Side-chain changes at a nanobody's interface with a lamprey galectin

A loop tryptophan is the landmark of this site on a galectin from lampreys (Petromyzontidae), a member of a family of sugar-binding proteins. The binder was a 116-residue nanobody, numbered here sequentially rather than by an antibody scheme. All structures and outcomes below are unverified predictions from a structural model, not measurements.

Galectin sequence: MGSLEVPYELPVADGVNFGWCLTVRGAILDNPTGFTLNLRTADGNIALHLNPRFQDGDAGRVVVLNSLLGDSWGSEERPGEFPFAAGEPFEVRLRCCEDVFRVEVNDVIPLCDFRHRAEASSITSVHISGDVSLSAVETS

Starting nanobody: QVQLQESGGGLVQPGGSLRLSCAASGDISRFEESGWYRQSPGKQRELVATIFSSGDAVHVYSVKGRFTISRENAKNAWYLQMNSLKPEDTGVYYCHALMRREKSSWGQGTQVTVSS

A model of the two together, with the target as the first chain:
């Protein structure tokens, strides 16, 4: 019912396995710059970085996905659609499939598939930060 | 590549306090996250706390209420105030900088030992 604290951390005790689904519900704040959803592993690494940006230079509004492994960013993936709006509610789902994370936003199915770059079982937490309020962060 | 240097570690009795500092060689206002990790013997480095460019912070459950991360952009530094220390807080503490488009950076580590 109430708002969750942002930045938000959800520990993942047993790693992420095939069939795992993360659902994040909230709202984009007014005058946003962006927000970040990270699936973190040990040693400061990030298996999946999801970063909607409301202004990314000349590119304008863009959703960026990437990884941080071995202290280095990988290749950015930019699916082209931007299904977020300032002041509006949103729902993001990440589903762990055999070869990809399937990313869905506001019942847009799918926004993109993000191929696994690290073992999903190595994920230890979910971190959400930036210009959002959160009403639910659930795993199943 | 930004260089990071920790200081403030040492030997302390249970219930004591320490303040760790991380000094950066460059402008930290561009860091997405400025964090502290620790490594106990035989384990991987684990997040302790991180502070975002917004000034908001995350602390892991085991240190909430005891540790506080803070950041001073003007001094290119961030800190970890550690109160009510316990033996399980023993380890090497590393500062870490996460940047948007650059390789992340680690300090060399500072030893914290909590023993009676």
């Amino acid at each position: 019912m109430g708002s969750l604290e942002v930045p938000y951390e959800l520990p993942v005790a047993d790693g992420v396995n095939f069939g795992w689904c993360l659902t994040v519900r909230g709202a984009i704040l007014d005058n946003p710059t962006g927000f970040t959803l990270n699936l973190r592993t040990a040693d400061g690494n990030i298996a999946l970085h999801l970063n909607p940006r409301f202004q990314d230079g000349d590119a304008g509004r863009v959703v960026v996905l990437n990884s941080l492994l071995g202290d280095s960013w990988g290749s950015e993936e930019r699916p082209g659609e931007f299904p977020f709006a300032a002041g509006e509610p949103f729902e993001v789902r990440l589903r762990c499939c055999e070869d990809v994370f399937r990313v869905e936003v506001n019942d847009v199915i799918p926004l993109c598939d993000f191929r696994h770059r690290a073992e999903a079982s190595s994920i230890t937490s979910v971190h959400i930060s930036g210009d959002v309020s959160l009403s639910a962060v659930e795993t199943s | 590549q930004v260089q990071l240097q920790e200081s403030g570690g040492g030997l302390v009795q249970p219930g004591g306090s320490l303040r760790l500092s991380c000094a950066a060689s460059g402008d930290i206002s561009r860091f997405e996250e400025s964090g502290w990790y620790r490594q106990s013997p035989g384990k991987q480095r684990e997040l302790v706390a991180t502070i975002f460019s917004s000034g908001d912070a995350v602390h892991v459950y085991s240190v909430k209420g005891r540790f506080t991360i803070s950041r001073e952009n003007a001094k290119n530094a961030w800190y970890l105030q550690m109160n009510s220390l316990k033996p399980e807080d023993t380890g090497v503490y590393y500062c870490h900088a996460l940047m948007r488009r650059e390789k992340s950076s680690w300090g060399q580590g500072t030893q914290v030992t909590v023993s009676s």

The nanobody's CDR3 lay against that tryptophan, W73, and the galectin's L68 and D71. CDR2 covered the galectin's P7, E9 and S129, while framework residues met its A42–G44 loop. Every substitution was made in the nanobody, and each mutant was compared with the baseline, the best design up to that point.

The first mutant was D56→M/E102→L. In CDR2, D56 had rested on the galectin's P7, while E102 in CDR3 only grazed W73. Introducing the pair brought a large decline in predicted binding, and the model could not place the nanobody reliably. Both changes traded an acid for a hydrophobic side chain, which may have been unfavorable at partly exposed positions.

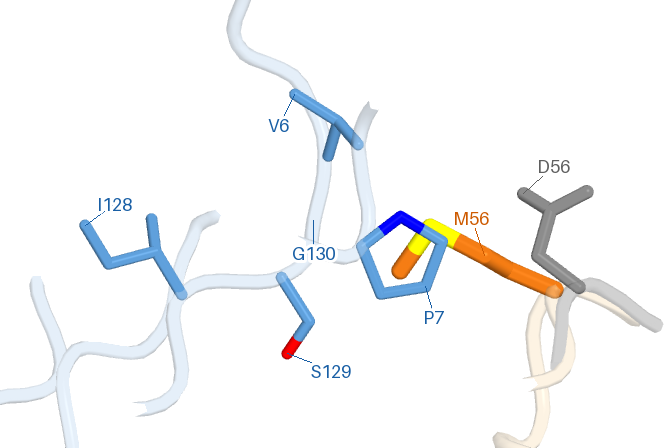
D56→M laid onto the baseline pose near galectin V6, P7 and S129, with the old side chain gray, the new one orange and target residues blue. These views use one predicted model apiece and draw its polar contacts as dashes; the description keeps to bonds found in a majority of the models.

F52→Y/L98→Y altered two hydrophobic contacts: F52 in CDR2 against the galectin's P7 and S129, and L98 in CDR3 against its L68 and W73. With both tyrosines, the modelled result was a heavy loss of binding and no dependable pose. Position 52 gained only a hydroxyl, whereas 98 gained a whole ring, making it the likelier suspect.

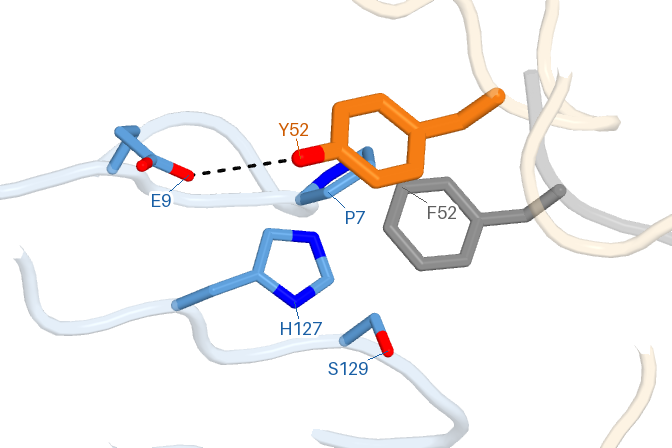
F52→Y beside galectin P7, E9, H127 and S129.

D56→W/L98→K replaced the aspartate on the galectin's P7 and the leucine on its L68 and W73. The computed interaction lost much of its strength against the baseline, and its geometry became uncertain. Burying lysine's charge on a hydrophobic patch could be costly, as could fitting an indole at 56.

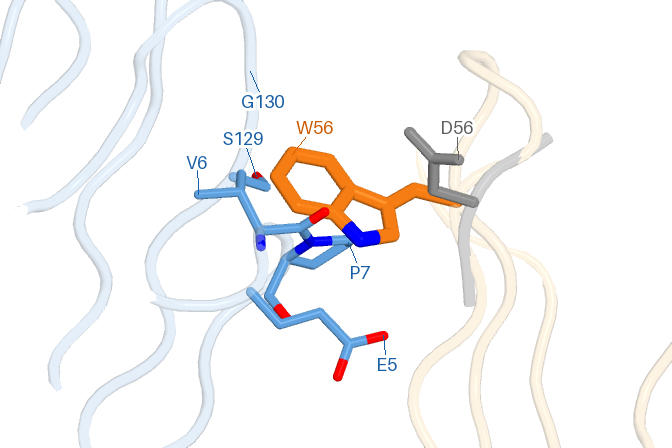
D56→W laid onto the baseline pose near galectin V6, P7, S129 and G130.

R100→Y/R101→W removed two CDR3 arginines, both close to the galectin's positively charged R53. R100 had packed against R53 and made a backbone hydrogen bond to W73, while R101 lay near R78 and formed a salt bridge with the galectin's own D56. The aromatic pair gave a steep decline in predicted binding, with no trustworthy pose. Any relief from charge repulsion was perhaps outweighed by the added bulk or the missing salt bridge.

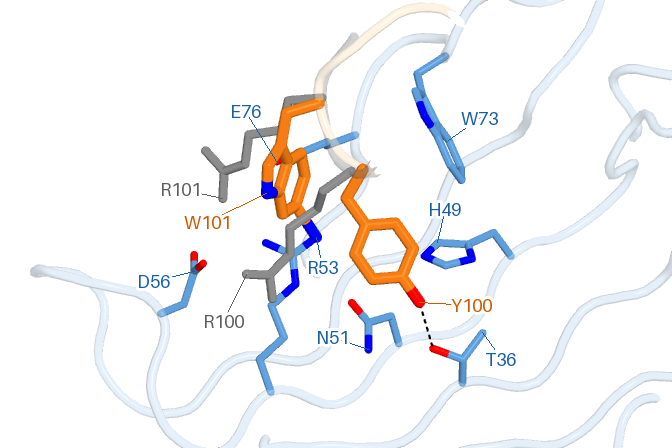
R100→Y/R101→W near galectin R53, D56 and W73.

E33→D/S104→L changed the CDR1 glutamate that paired with the galectin's R40 and the CDR3 serine that hydrogen-bonded to its D71 through both backbone and side chain. Once the binder took these on, predicted binding fell sharply and no convincing complex emerged. Aspartate might have been too short to reach R40, or leucine too bulky beside D71.

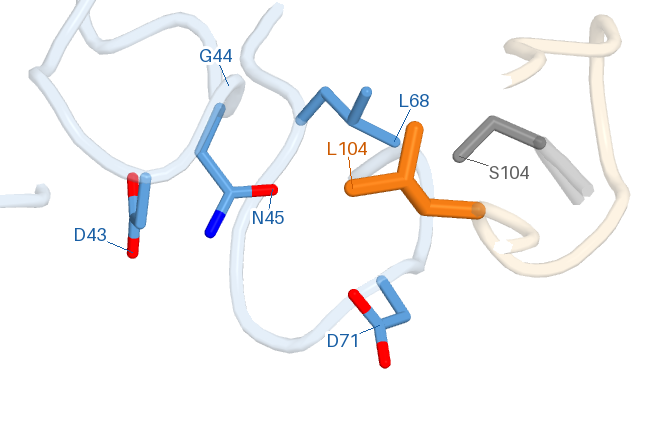
S104→L among galectin D43, G44, L68 and D71.

M99→I/R100→E involved the CDR3 residues whose backbones bonded to the galectin's W73, with R100 also lying against R53. This mutant's modelled interaction was far weaker than the baseline's and had no settled orientation. An acid beside R53 looks attractive on paper, but the reversal, or a β-branched neighbor, may have disturbed the loop's shape.

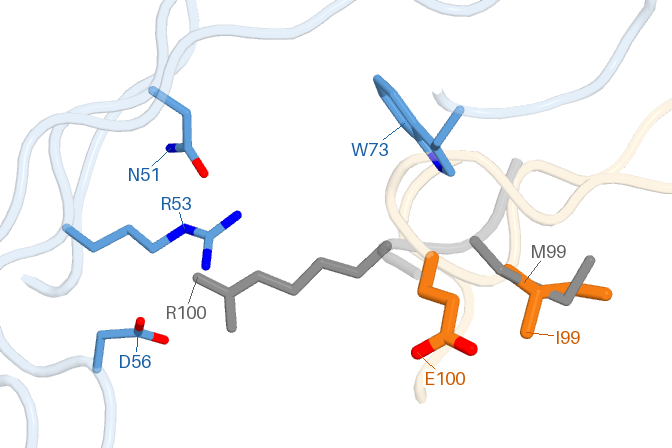
M99→I/R100→E laid onto the baseline pose near galectin R53, D56 and W73.

F52→M/D56→N stayed within CDR2, where both old residues touched the galectin's P7 and F52 also met S129. Introducing them led to a decline in predicted binding. The new side chains kept those contacts and the nanobody's L47 reached the galectin's E9, but framework R45 lost its backbone hydrogen bond with the target's D43. Flexible methionine may have covered the proline less well than a flat ring.

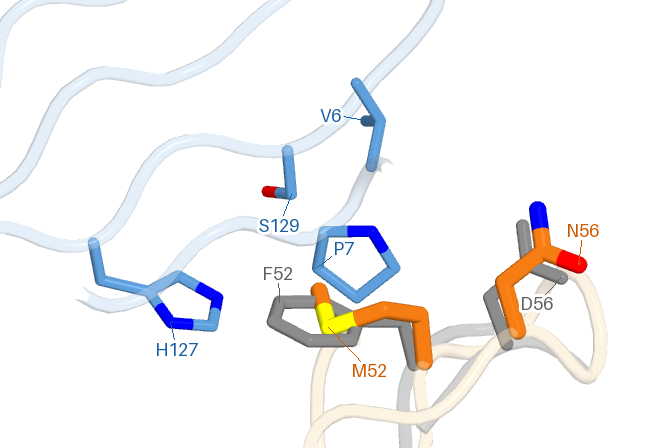
F52→M/D56→N near galectin V6, P7, H127 and S129.

A57→W/H96→N changed two peripheral residues, which had only brushed the galectin's P7 and G44, respectively. The result in the model was a large loss of binding. W57 still hardly reached P7, and N96 made no consistent contact with the target. Those small differences did not explain the outcome.

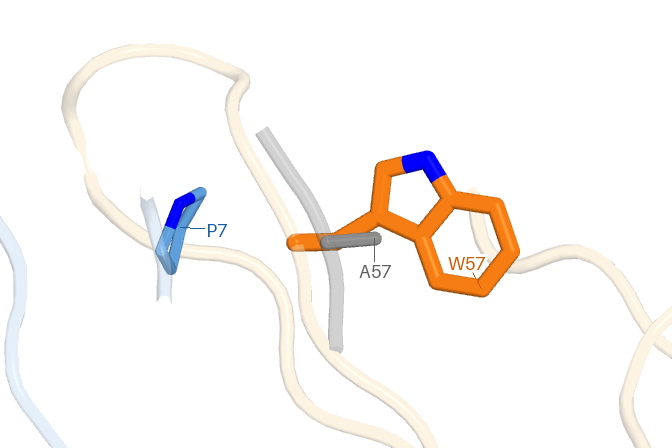
A57→W beside galectin P7.

D56→Q/L98→I again replaced the residues resting on the galectin's P7 and on its L68 and W73. The predicted interaction gained strength, and this mutant became the baseline. Q56 stayed on P7 and added a hydrogen bond to the backbone of the target's V6, while I98 packed against L68. The nanobody's Q44 also bonded to the galectin's D43, and its H96 settled against G44. Glutamine's longer, neutral amide plausibly reached backbone that aspartate and asparagine could not, while isoleucine kept 98 compact and hydrophobic. Neither was tested alone.

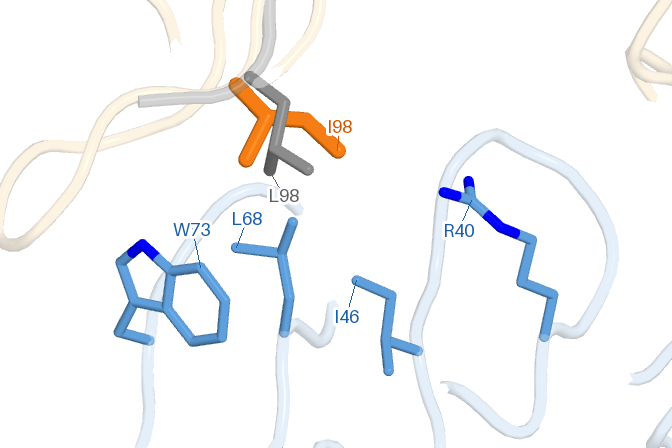
L98→I among galectin R40, I46, L68 and W73.

F52→Y/V58→H altered the ring on the galectin's P7 and S129 and the CDR2 valine on its P7 and E9. Introducing these improved predicted binding, and both were carried forward into a new baseline. Y52 kept the old packing, H58 added a hydrogen bond to E9, and framework K64 formed a salt bridge with the galectin's E5. Histidine probably suited a spot needing both a surface for proline and a donor for glutamate, though the credit belonged to the pair. In this baseline, I98 touched both L68 and W73, Q56 bonded to the galectin's G130 backbone, and S104 also rested on L68.

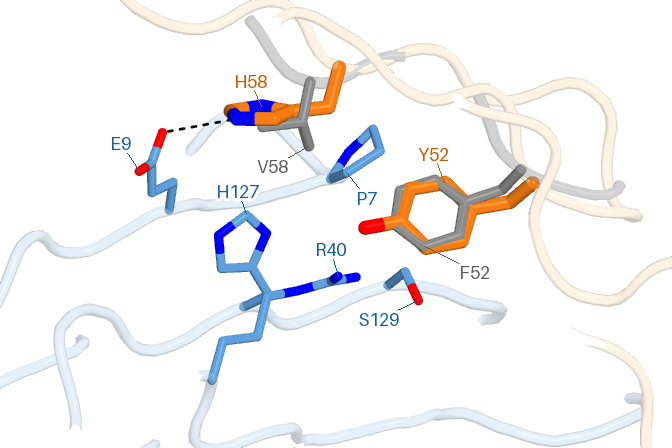
F52→Y/V58→H near galectin P7, E9, H127 and S129.

H58→Y/I98→P replaced the histidine bonded to the galectin's E9 and the isoleucine on its L68 and W73. With these in place, the binder suffered a major loss of computed binding and could not be positioned confidently. Proline removes a backbone NH and could have reshaped the base of CDR3, while tyrosine may have been too long at 58.

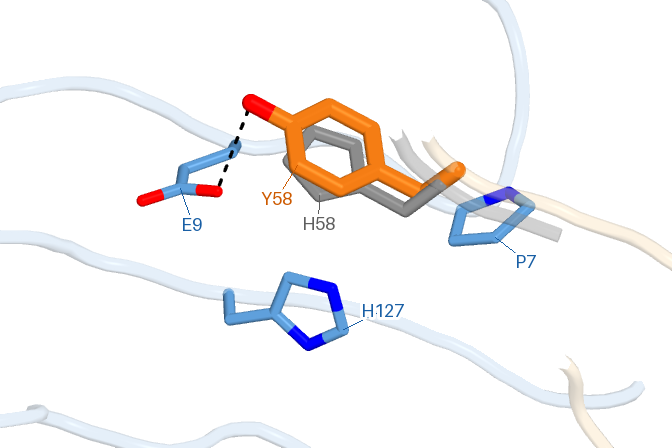
H58→Y beside galectin P7, E9 and H127.

I98→Y/S104→R enlarged two residues that shared the galectin's L68, with I98 also on W73 and S104 bonded to D71. The predicted interaction was much weaker than the baseline's. Yet Y98 still packed on both partners, R104 made a salt bridge with D71 and a hydrogen bond to the target's G44 backbone, and R101 paired with the galectin's E76. Meanwhile, framework Q44 left the galectin's A42, and R45 lost its backbone bonds to D43. The new contacts may have come at the price of crowding.

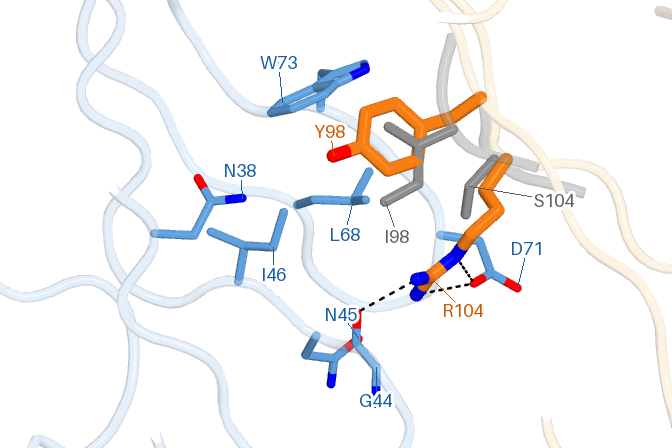
I98→Y/S104→R among galectin G44, L68, D71 and W73.

Y52→I/S104→T put β-branched residues in place of the ring on the galectin's P7 and S129 and the serine on its L68 and D71. The pair produced a decline in modelled binding. T104 kept serine's bonds and added one to the D71 backbone, but I52 left P7 and only skimmed S129 and G130. The same framework contacts with A42 and D43 disappeared. As with methionine, losing the ring at 52 was a plausible cause.

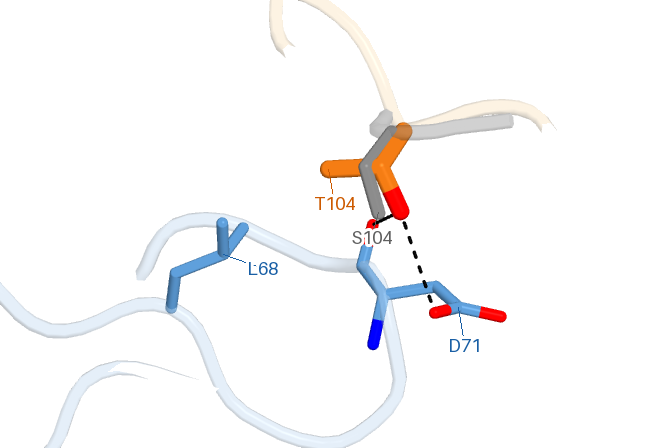
S104→T beside galectin L68 and D71.

H58→L/S104→H exchanged the side chains that hydrogen-bonded to the galectin's E9 and D71, respectively. The result was a severe loss of predicted binding. H104 still bonded to D71, and L58 packed on the target's P7, E9 and H127 but could not donate a hydrogen bond. The nanobody's R100 and R101 also moved away from the galectin's R53. Both the missing E9 bond and a CDR3 shifted by the larger residue at 104 may have contributed.

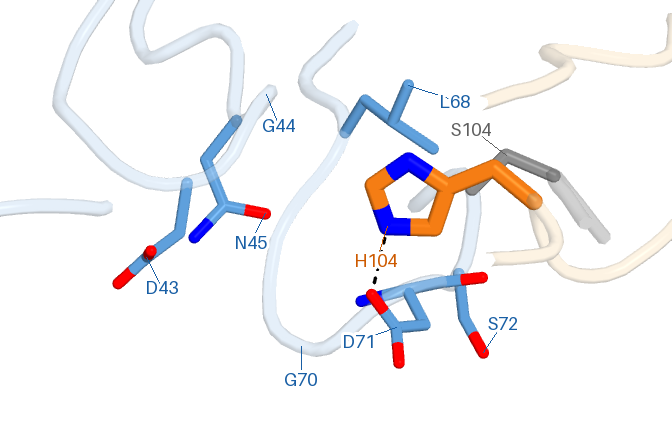
S104→H near galectin G44, L68, D71 and S72.

A57→T/S104→A changed the alanine grazing the galectin's P7 and the serine on its L68 and D71. This mutant's predicted interaction roughly kept the baseline's strength, and it was not carried forward. T57 remained peripheral, while A104 kept the packing and the backbone bond to D71. Serine's hydroxyl therefore looked dispensable. The framework contacts with A42 and the D43 backbone bonds vanished here too, so their loss alone probably did not explain the earlier declines.

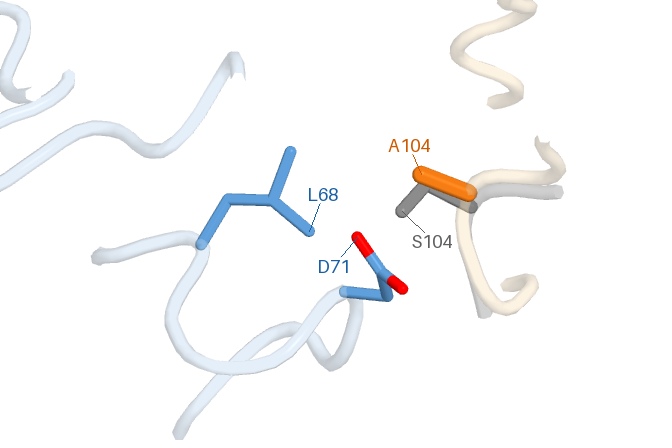
S104→A beside galectin L68 and D71.

I98→T/S104→A combined that same removal of the hydroxyl beside the galectin's D71 with a change to the isoleucine on its L68 and W73. Introducing both reduced predicted binding. T98 lost W73 and scarcely reached L68, while A104 kept its backbone bond but also left L68. Since A104 had been tolerated in the previous mutant, the smaller, more polar threonine was the likely cause.

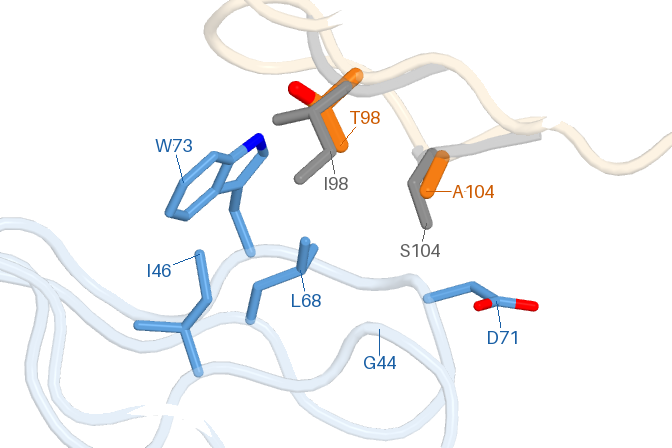
I98→T/S104→A near galectin I46, L68, D71 and W73.

Q56→H/H58→R replaced two CDR2 residues that flanked the galectin's P7 and bonded to its G130 backbone and E9, respectively. With this pair, computed binding dropped steeply and no reliable pose remained. Arginine could in principle pair with E9, but its length, or histidine's rigidity at 56, may not have fitted.

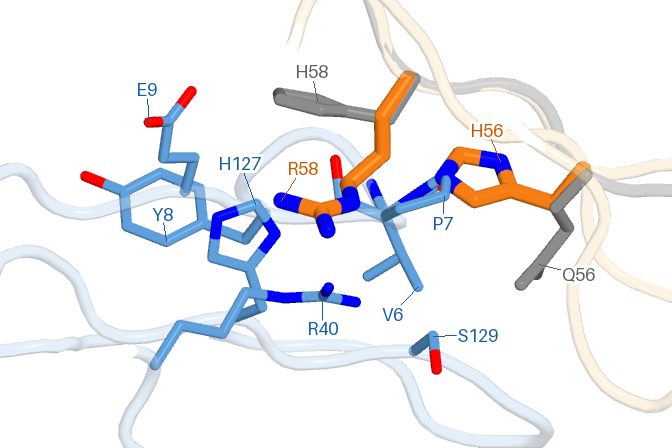
Q56→H/H58→R laid onto the baseline pose near galectin P7, E9, R40 and S129.

The best design overall carried F52→Y/D56→Q/V58→H/L98→I. It was predicted to bind far better than the starting nanobody, with a confidently modelled interface.

Final nanobody: QVQLQESGGGLVQPGGSLRLSCAASGDISRFEESGWYRQSPGKQRELVATIYSSGQAHHVYSVKGRFTISRENAKNAWYLQMNSLKPEDTGVYYCHAIMRREKSSWGQGTQVTVSS

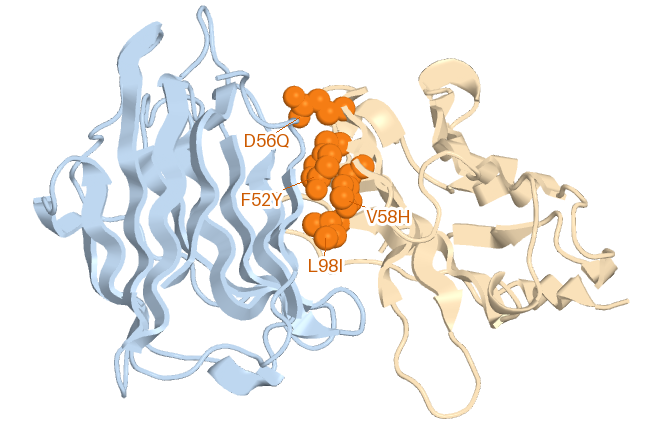
The final complex, with the galectin pale blue, the nanobody pale orange and side chains that differ from the start as orange spheres.

Because substitutions came in pairs, the preferences at single positions remain inferences. Around the galectin's P7, the predictions favored an aromatic ring at binder position 52, a glutamine at 56 that reached target backbone, and a histidine at 58 that both packed and bonded to E9. On the galectin's L68 and W73, they favored a medium-sized aliphatic residue at 98, with isoleucine in the best design. Beside the target's D71, position 104 did best with serine or alanine, its backbone bond apparently mattering more than a hydroxyl.

The favored design also kept salt bridges from binder E33, R45 and K64 to galectin R40, D43 and E5, respectively, and the backbone bond from binder M99 to W73. Its R100 and R101 stayed despite the like charge of the target's R53. The predictions argued against losing the ring at 52, placing large or hydrophobic residues at 56, giving up histidine at 58, putting aromatic, polar, charged or proline residues at 98, and adding bulk at 104, even when that bulk made new contacts.